# Tuning a minibinder against a ricin B lectin domain protein

Target, a bacterial ricin B lectin domain-containing protein: MNLKRFLCYGTACLMAMCVDVSQSAFAQQASGRLVRNLLSKKCLDVSGYPGTANGTPLILYDCETSDPDTDQRWRLTSRGFIINTLSGKCLDVSGYPGTANGTPLILYDCETSDPDTDQRWALTSRGFIKNQLSGKCIDIAGAPGQQNGAQLQLWDCELSGRNRDNNSITDQRWSW

Starting design, an 80-residue minibinder: MRKLTPEERAKYLEFLDVLEVNGFPMELLFEKIIEITPDSDSGSSGDGDPIIRPVYKPKNKEAVLKAFFEWLEEQERKKQ

Folding the sequences together gives this model.
Amino acid sequence: MNLKRFLCYGTACLMAMCVDVSQSAFAQQASGRLVRNLLSKKCLDVSGYPGTANGTPLILYDCETSDPDTDQRWRLTSRGFIINTLSGKCLDVSGYPGTANGTPLILYDCETSDPDTDQRWALTSRGFIKNQLSGKCIDIAGAPGQQNGAQLQLWDCELSGRNRDNNSITDQRWSW
Amino acid sequence: MRKLTPEERAKYLEFLDVLEVNGFPMELLFEKIIEITPDSDSGSSGDGDPIIRPVYKPKNKEAVLKAFFEWLEEQERKKQ
Repeated sequence: MNLKRFLCYGTACLMAMCVDVSQSAFAQQASGRLVRNLLSKKCLDVSGYPGTANGTPLILYDCETSDPDTDQRWRLTSRGFIINTLSGKCLDVSGYPGTANGTPLILYDCETSDPDTDQRWALTSRGFIKNQLSGKCIDIAGAPGQQNGAQLQLWDCELSGRNRDNNSITDQRWSW
Repeated sequence: MRKLTPEERAKYLEFLDVLEVNGFPMELLFEKIIEITPDSDSGSSGDGDPIIRPVYKPKNKEAVLKAFFEWLEEQERKKQ
């Protein structure tokens, strides 16, 4: 029997490929990249082992450069979603919507149907990752946050490169 | 090809999000361009730190729009 029938992927019915329609084929093409903090040289990570559940906190952790299945690989979409390669879920601000300084960042299902989602981000040339809803940045708890397990949070962007209150070098700059 | 209505344009943008979020190999239908633009989201701060983002331009507008309208029909069917 011919296996050329189309399959739909959730809300995407477009290219139910006649050759290979498994999720693993798409995952192999979207490898994602480590998101490395310019100050600590550590990576944007999902808490847990592995962290795949909605609501899982995002943290700073030593980069897992030798693990192809790490939960530290992310990709940025053209319209600002930051997607975890392992889980297929998005970088989210806790709350509905979360806009306050100190609001935790979490893993959550991508809200592609919500025009007011707080899951859209923008990468700046100097390495800030800015939330399109609140205008605030990805920050690491601490002054500056440098330790494994430090939670990621939403915070006013330290655009001068230093914290306004204590003049420490910002921990809000990332390389992708 | 006829221009999309504002409603169709909003749905088209959602369609692009759905493709990217679900890991569709965008290179089949699009070419990738890196766009660098002034950051207006900072308001009047004028920080001069441009936004860098991927942009997908259709390789063939007719093929992309055909795929889009097929997706849109599927969305309408799910509402029933």

The binder's first helix lies over the target's Phe81, Ile83, Cys110 and Thr112, near Arg79 and Arg120. Its second strand pairs with the target's backbone at Leu123 and Ser125, and an acidic binder loop approaches the target's Lys130.

All structures and binding outcomes here are computed predictions, not measurements. Each round modifies the working design, the best so far, and is compared with it.

## Round 1

The binder's valine 21 changes to glutamine and tyrosine 56 to leucine. Val21 nestles among the target's Phe81, Ile83, Cys110 and Thr112, while Tyr56 touches target Ser78.

The pair is predicted to leave the binder holding the target far less tightly, and it is dropped. No reliable bound structure emerges. A polar glutamine may suit this mostly nonpolar patch poorly, though either change could be responsible.

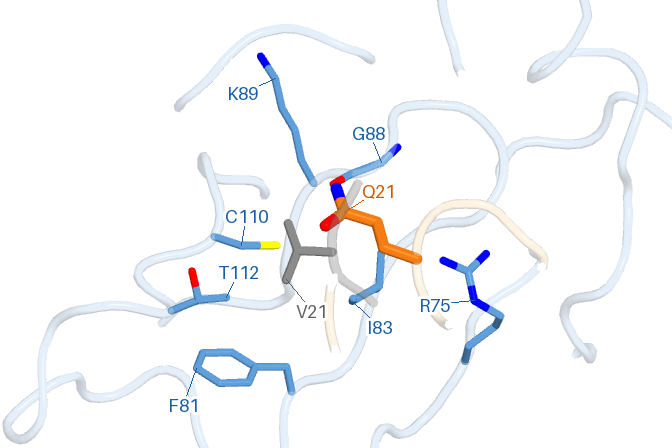
Valine 21 to glutamine near target Phe81, Ile83, Cys110 and Thr112, with the old side chain gray, the new one orange and target residues blue. Throughout, dashed lines are the polar contacts of just the one model drawn; the text goes by what most predictions agree on, which may be fewer bonds.

## Round 2

Leucine 13 changes to tyrosine, phenylalanine 15 to methionine and proline 54 to glutamate. The original residues touch the target's Arg79, Leu14 and Ser78, respectively.

As modelled, these changes render the binder about as potent as the working design, which stays. Tyr13 and Glu54 keep their partners, while Met15 has none. The binder shifts and loses contacts with target residues 11, 12 and 14, suggesting that these contribute little.

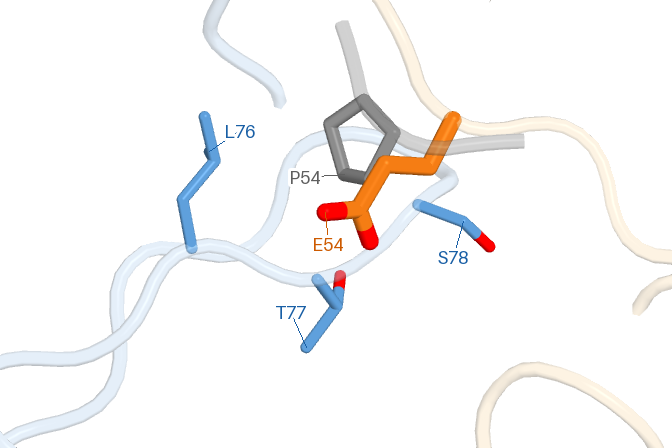
Proline 54 to glutamate beside target Leu76, Thr77 and Ser78.

## Round 3

Leucine 19 changes to tryptophan, aspartate 49 to threonine and isoleucine 52 to tryptophan. Leu19 grazes target Leu14, Asp49 hydrogen-bonds to target residues 124 to 126, and Ile52 pairs its backbone with target Leu123.

The predicted effect is weaker binding, so the changes are discarded. The model finds no dependable placement. Losing the aspartate's hydrogen bonds or accommodating the bulky rings could each be costly.

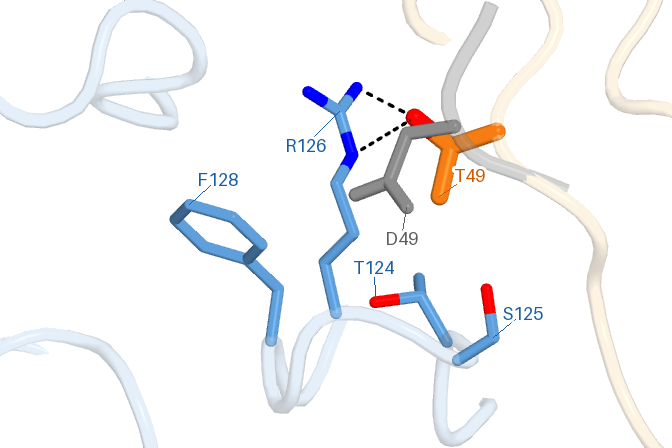
Aspartate 49 to threonine near target Thr124, Ser125 and Arg126.

## Round 4

Leucine 28 changes to phenylalanine, aspartate 47 to glycine and proline 50 to threonine. Leu28 has no lasting partner, Asp47 brushes target Arg126, and Pro50 makes a backbone hydrogen bond with target Ser125.

In this binder, the combination is predicted to boost binding, and it becomes the working design. Phe28 reaches target Phe6, and Thr50 adds hydrogen bonding to Ser125, while contacts with target residues 11, 12 and 14 fall away. Threonine offers a backbone NH and a hydroxyl that proline lacks, which may help, but no change is tested alone.

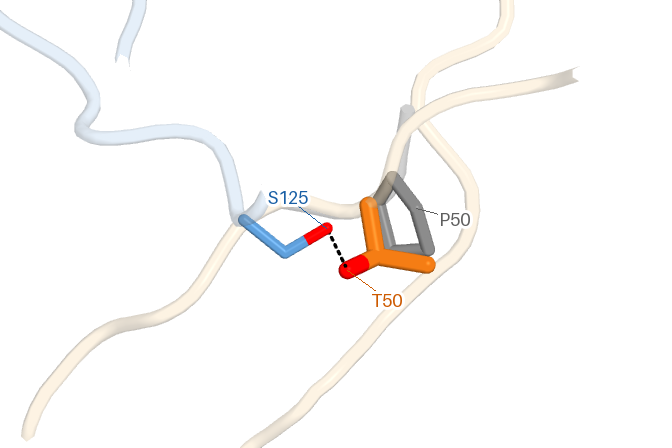
Proline 50 to threonine beside target Ser125.

## Round 5

Aspartate 17 changes to tryptophan. In the first helix, Asp17 forms salt bridges with the target's Arg79 and Arg120 and touches Phe81 and Thr112.

The change sharply decreases the binder's predicted affinity and is rejected. No convincing complex forms, probably because a large neutral ring cannot replace a small carboxylate between arginines.

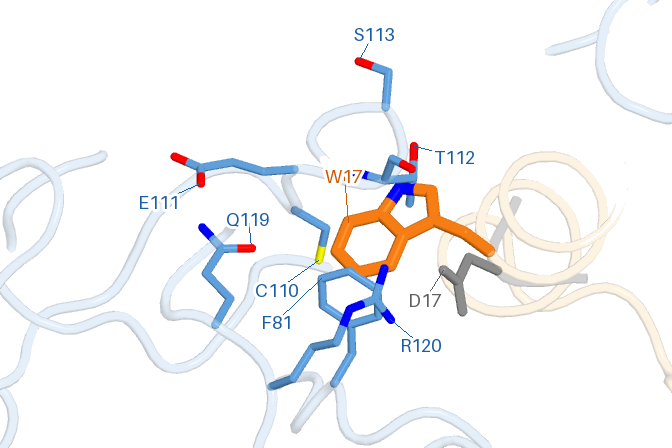
Aspartate 17 to tryptophan, overlaid on the earlier pose near target Phe81, Thr112 and Arg120.

## Round 6

Glutamate 20 changes to phenylalanine, asparagine 22 to aspartate and proline 25 to glutamate. Glu20 hydrogen-bonds to target Ser78, Asn22 has no steady partner, and Pro25 rests against target Phe6 and Phe26.

This set is expected to loosen the binder's grip, so the working design stands. The binder shifts, Phe20 loses the bonds to Ser78, and Glu25 only skims target Met17 and Phe26. Putting a ring at a polar spot and a charge beside aromatics may both hurt.

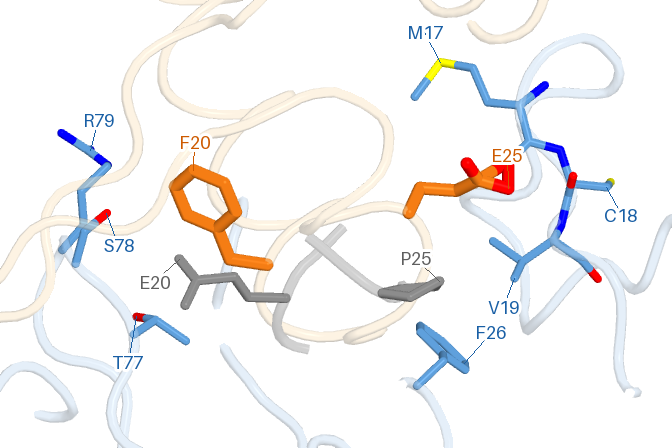
Glutamate 20 to phenylalanine and proline 25 to glutamate, with target Thr77, Ser78, Met17 and Phe26.

## Round 7

Aspartate 39, a loop residue salt-bridged to target Lys130, changes to serine.

The change is predicted to leave the binder about equally potent, and it is not adopted. Ser39 hydrogen-bonds to Lys130, and the binder's Asp41 also comes into contact with that lysine, plausibly compensating.

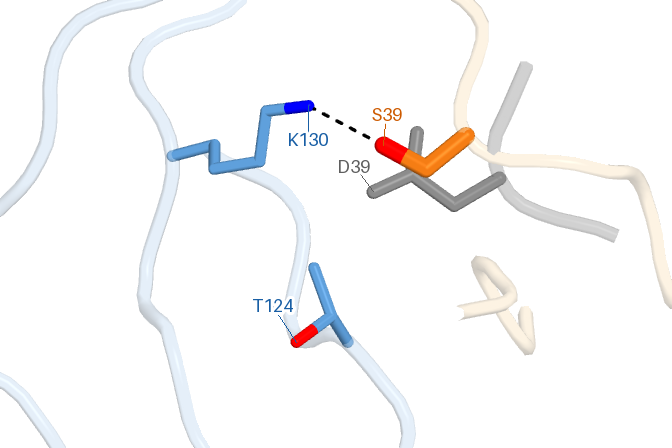
Aspartate 39 to serine near target Thr124 and Lys130.

## Round 8

Serine 45, in a loop, changes to aspartate, and leucine 72, in the second helix, to isoleucine. Neither has a steady contact with the target.

The predicted effect is stronger binding, and both are carried forward. The new residues also lack steady partners. The binder shifts and even loses a hydrogen bond from its Asp49 to target Ser125, so the contacts do not explain the gain.

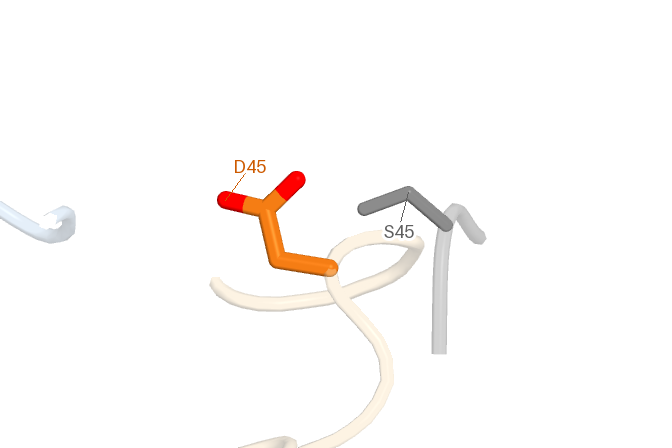
Serine 45 to aspartate, with the old binder overlaid on the new pose and no target residue close enough to draw.

## Round 9

Aspartate 41, now salt-bridged to target Lys130, changes to serine.

In this binder, the change barely alters predicted binding, so Asp41 stays. The pose shifts and Ser41 hydrogen-bonds to Lys130. As at position 39, a small polar group seems sufficient.

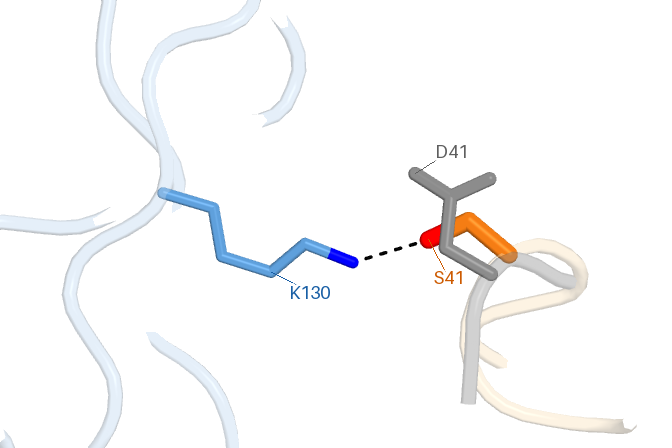
Aspartate 41 to serine beside target Lys130.

## Round 10

Leucine 13, which lies against target Arg79, changes to isoleucine.

The change decreases predicted affinity and is set aside. Ile13 still touches Arg79, but the binder moves and its Asp17 loses the salt bridge to that arginine. Tyrosine was tolerated here in round 2, so the trouble may be isoleucine's branching next to the backbone, which suits helices less well.

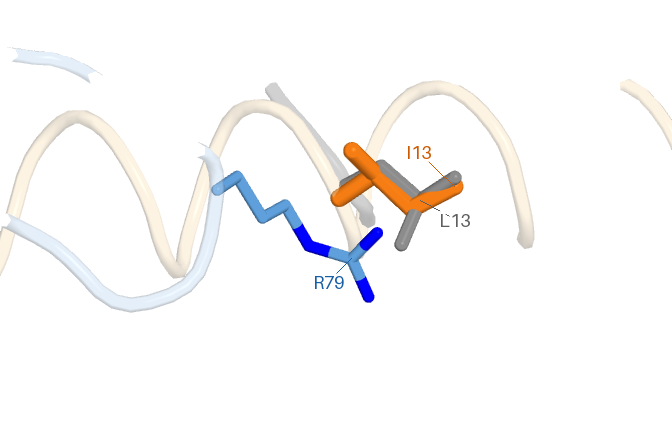
Leucine 13 to isoleucine beside target Arg79.

## Round 11

Isoleucine 51 changes to asparagine and proline 54 to threonine. These strand residues touch the target's Ala122 and Ser78, respectively.

As modelled, the pair leaves the binder attached less tightly, and it is not kept. Thr54 still meets Ser78, but Asn51 loses Ala122, and the shifted binder's Gly47 gives up a backbone hydrogen bond to target Arg126. The lost nonpolar contact is one plausible cause.

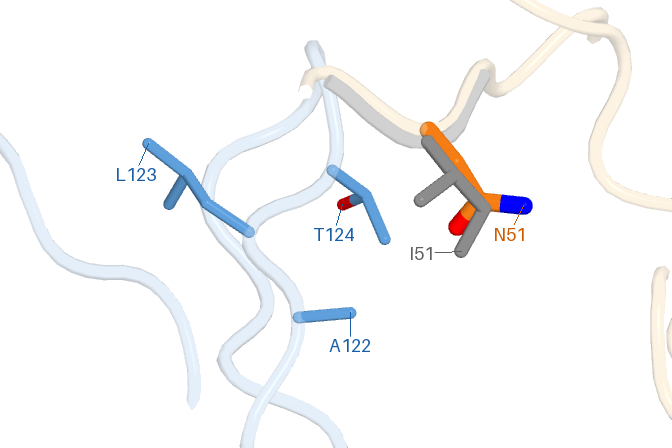
Isoleucine 51 to asparagine near target Ala122, Leu123 and Thr124.

## Round 12

Glutamate 20 changes to glycine, isoleucine 51 to leucine and glutamate 70 to arginine. Glu20 engages target Thr77 and Ser78, Ile51 touches target Ala122, and Glu70 has no regular partner.

These changes are expected to render the binder less potent, so the working design holds. Gly20 keeps only a backbone hydrogen bond to target Arg75, Leu51 barely reaches Ala122, and the binder's Asp17 loses its bridge to target Arg120. Glycine may also loosen the helix, though the causes cannot be separated.

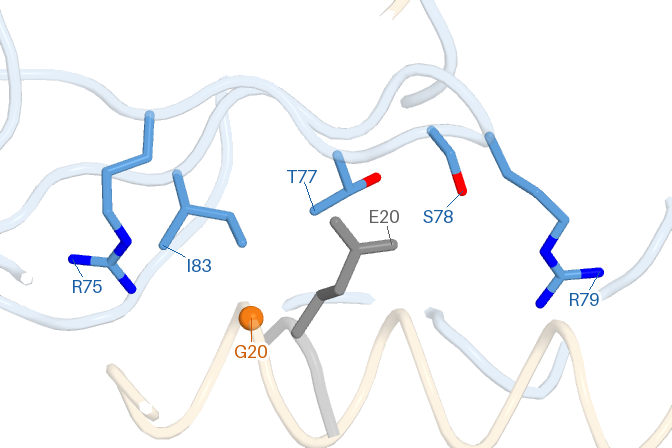
Glutamate 20 to glycine near target Arg75, Thr77 and Ser78.

## Round 13

Proline 54, in contact with target Ser78, changes to phenylalanine.

The computed effect is stronger binding, and this becomes the working design. Phe54 touches target Thr77 as well as Ser78. Its ring probably covers more surface than proline, or the glutamate and threonine tried earlier.

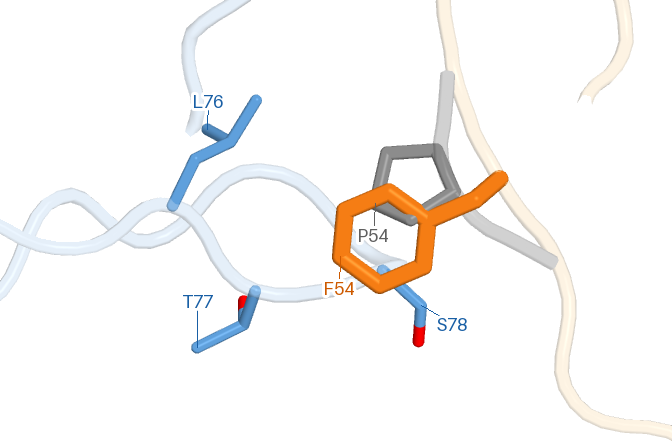
Proline 54 to phenylalanine beside target Leu76, Thr77 and Ser78.

## Round 14

Valine 21 changes to isoleucine and tyrosine 56 to phenylalanine. Val21 sits against target Ile83, Cys110 and Thr112, and Tyr56 against target Ser78.

In this binder, the pair is expected to reduce binding, and it is dropped. The contacts persist and Ile21 adds target Phe81, so they offer no clear explanation. Crowding at position 21 or the missing hydroxyl at 56 might matter.

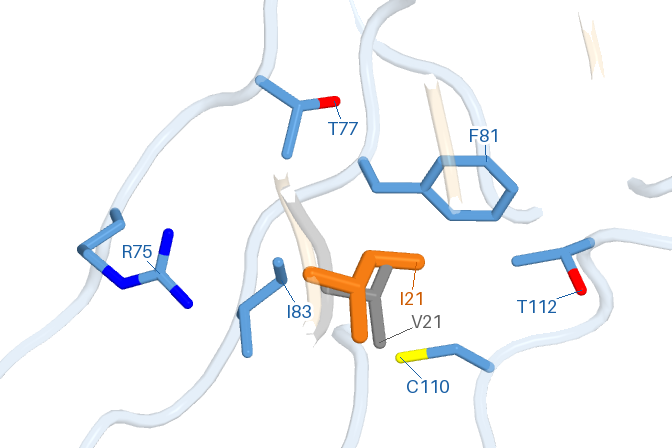
Valine 21 to isoleucine among target Phe81, Ile83, Cys110 and Thr112.

## Round 15

Aspartate 41, the loop residue paired with target Lys130, changes to phenylalanine.

The change greatly decreases predicted affinity and is discarded. No trustworthy bound arrangement appears. Since serine was tolerated, the likelier problem is a bulky ring that cannot hydrogen-bond, rather than the lost charge alone.

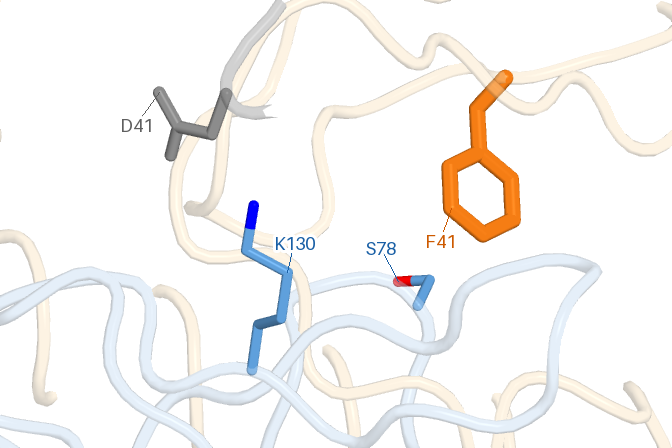
Aspartate 41 to phenylalanine, overlaid on the earlier pose near target Ser78 and Lys130.

## Round 16

Phenylalanine 15 changes to methionine and leucine 19 to aspartate. Phe15 now has no steady partner, while Leu19 touches target Phe6.

These are predicted to leave the binder holding on far more weakly, and neither is kept. The model cannot place it reliably. Met15 was tolerated in round 2, so suspicion falls on Asp19, a charge replacing a nonpolar contact.

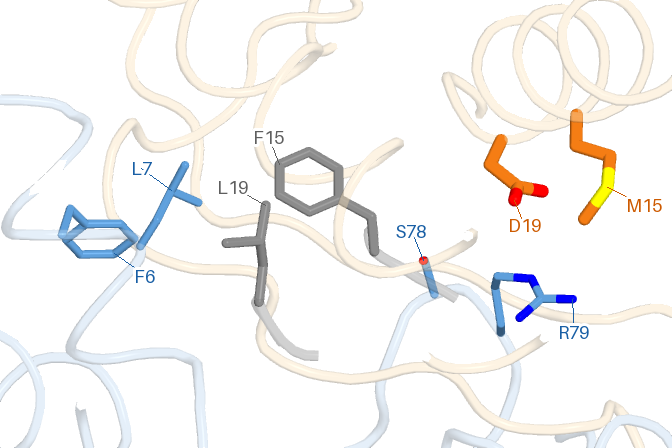
Leucine 19 to aspartate and phenylalanine 15 to methionine, overlaid on the earlier pose near target Phe6, Leu7 and Arg79.

## Round 17

Aspartate 17 changes to tryptophan, glycine 23 to leucine and phenylalanine 54 to tyrosine. Asp17 bridges target Arg79 and Arg120, Gly23 grazes target Phe26 and Arg75, and Phe54 covers target Thr77 and Ser78.

As modelled, the set renders the binder far less potent, and it is rejected. Trp17 loses the salt bridges and takes over target Cys110 and Thr112 from the binder's Val21, while Tyr54 moves to target Leu76. Given round 5, the tryptophan could account for the decline by itself.

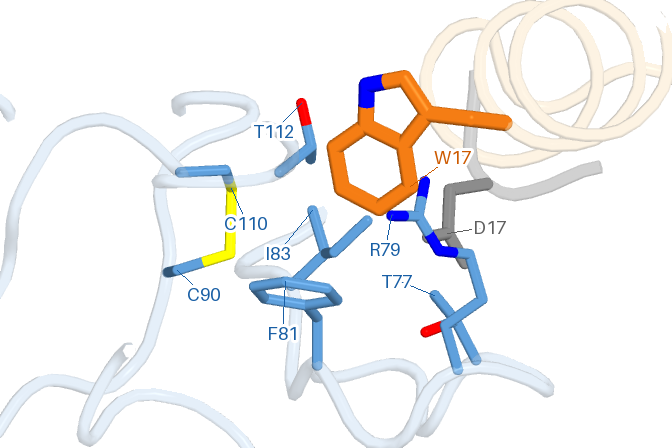
Aspartate 17 to tryptophan among target Arg79, Phe81, Ile83, Cys110 and Thr112.

## The resulting design

The best design comes from round 13: MRKLTPEERAKYLEFLDVLEVNGFPMEFLFEKIIEITPDSDSGSDGGGDTIIRFVYKPKNKEAVLKAFFEWIEEQERKKQ

It carries Phe28, Gly47 and Thr50 from round 4, Asp45 and Ile72 from round 8, and Phe54. Its interface is modelled with confidence, and it is predicted to bind far better than the starting design.

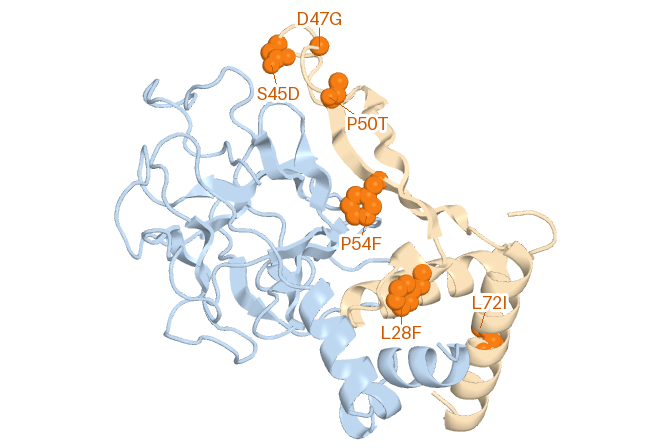
The final complex, with the target pale blue, the binder pale orange and side chains that differ from the start as orange spheres.

## What this target wants

In the binder's first helix, the predictions favor a small acidic residue at 17 for target Arg79 and Arg120, with leucine rather than isoleucine at 13. Evidence from combined changes also supports glutamate at 20 for target Ser78, leucine at 19 for target Phe6, and a compact valine at 21 for the patch around target Ile83.

Along the binder's strand, the predictions favor backbone pairing through positions 50 and 52 and phenylalanine at 54 over target Thr77 and Ser78. Less certainly, they support hydrogen-bonding side chains at 49 and 50 and isoleucine at 51. Facing target Lys130, binder positions 39 and 41 each accept aspartate or serine, tested one at a time.

The clearest things to avoid are bulky aromatics at 17 and 41, and probably a charge at 19. Extra contacts alone do not ensure better predicted binding.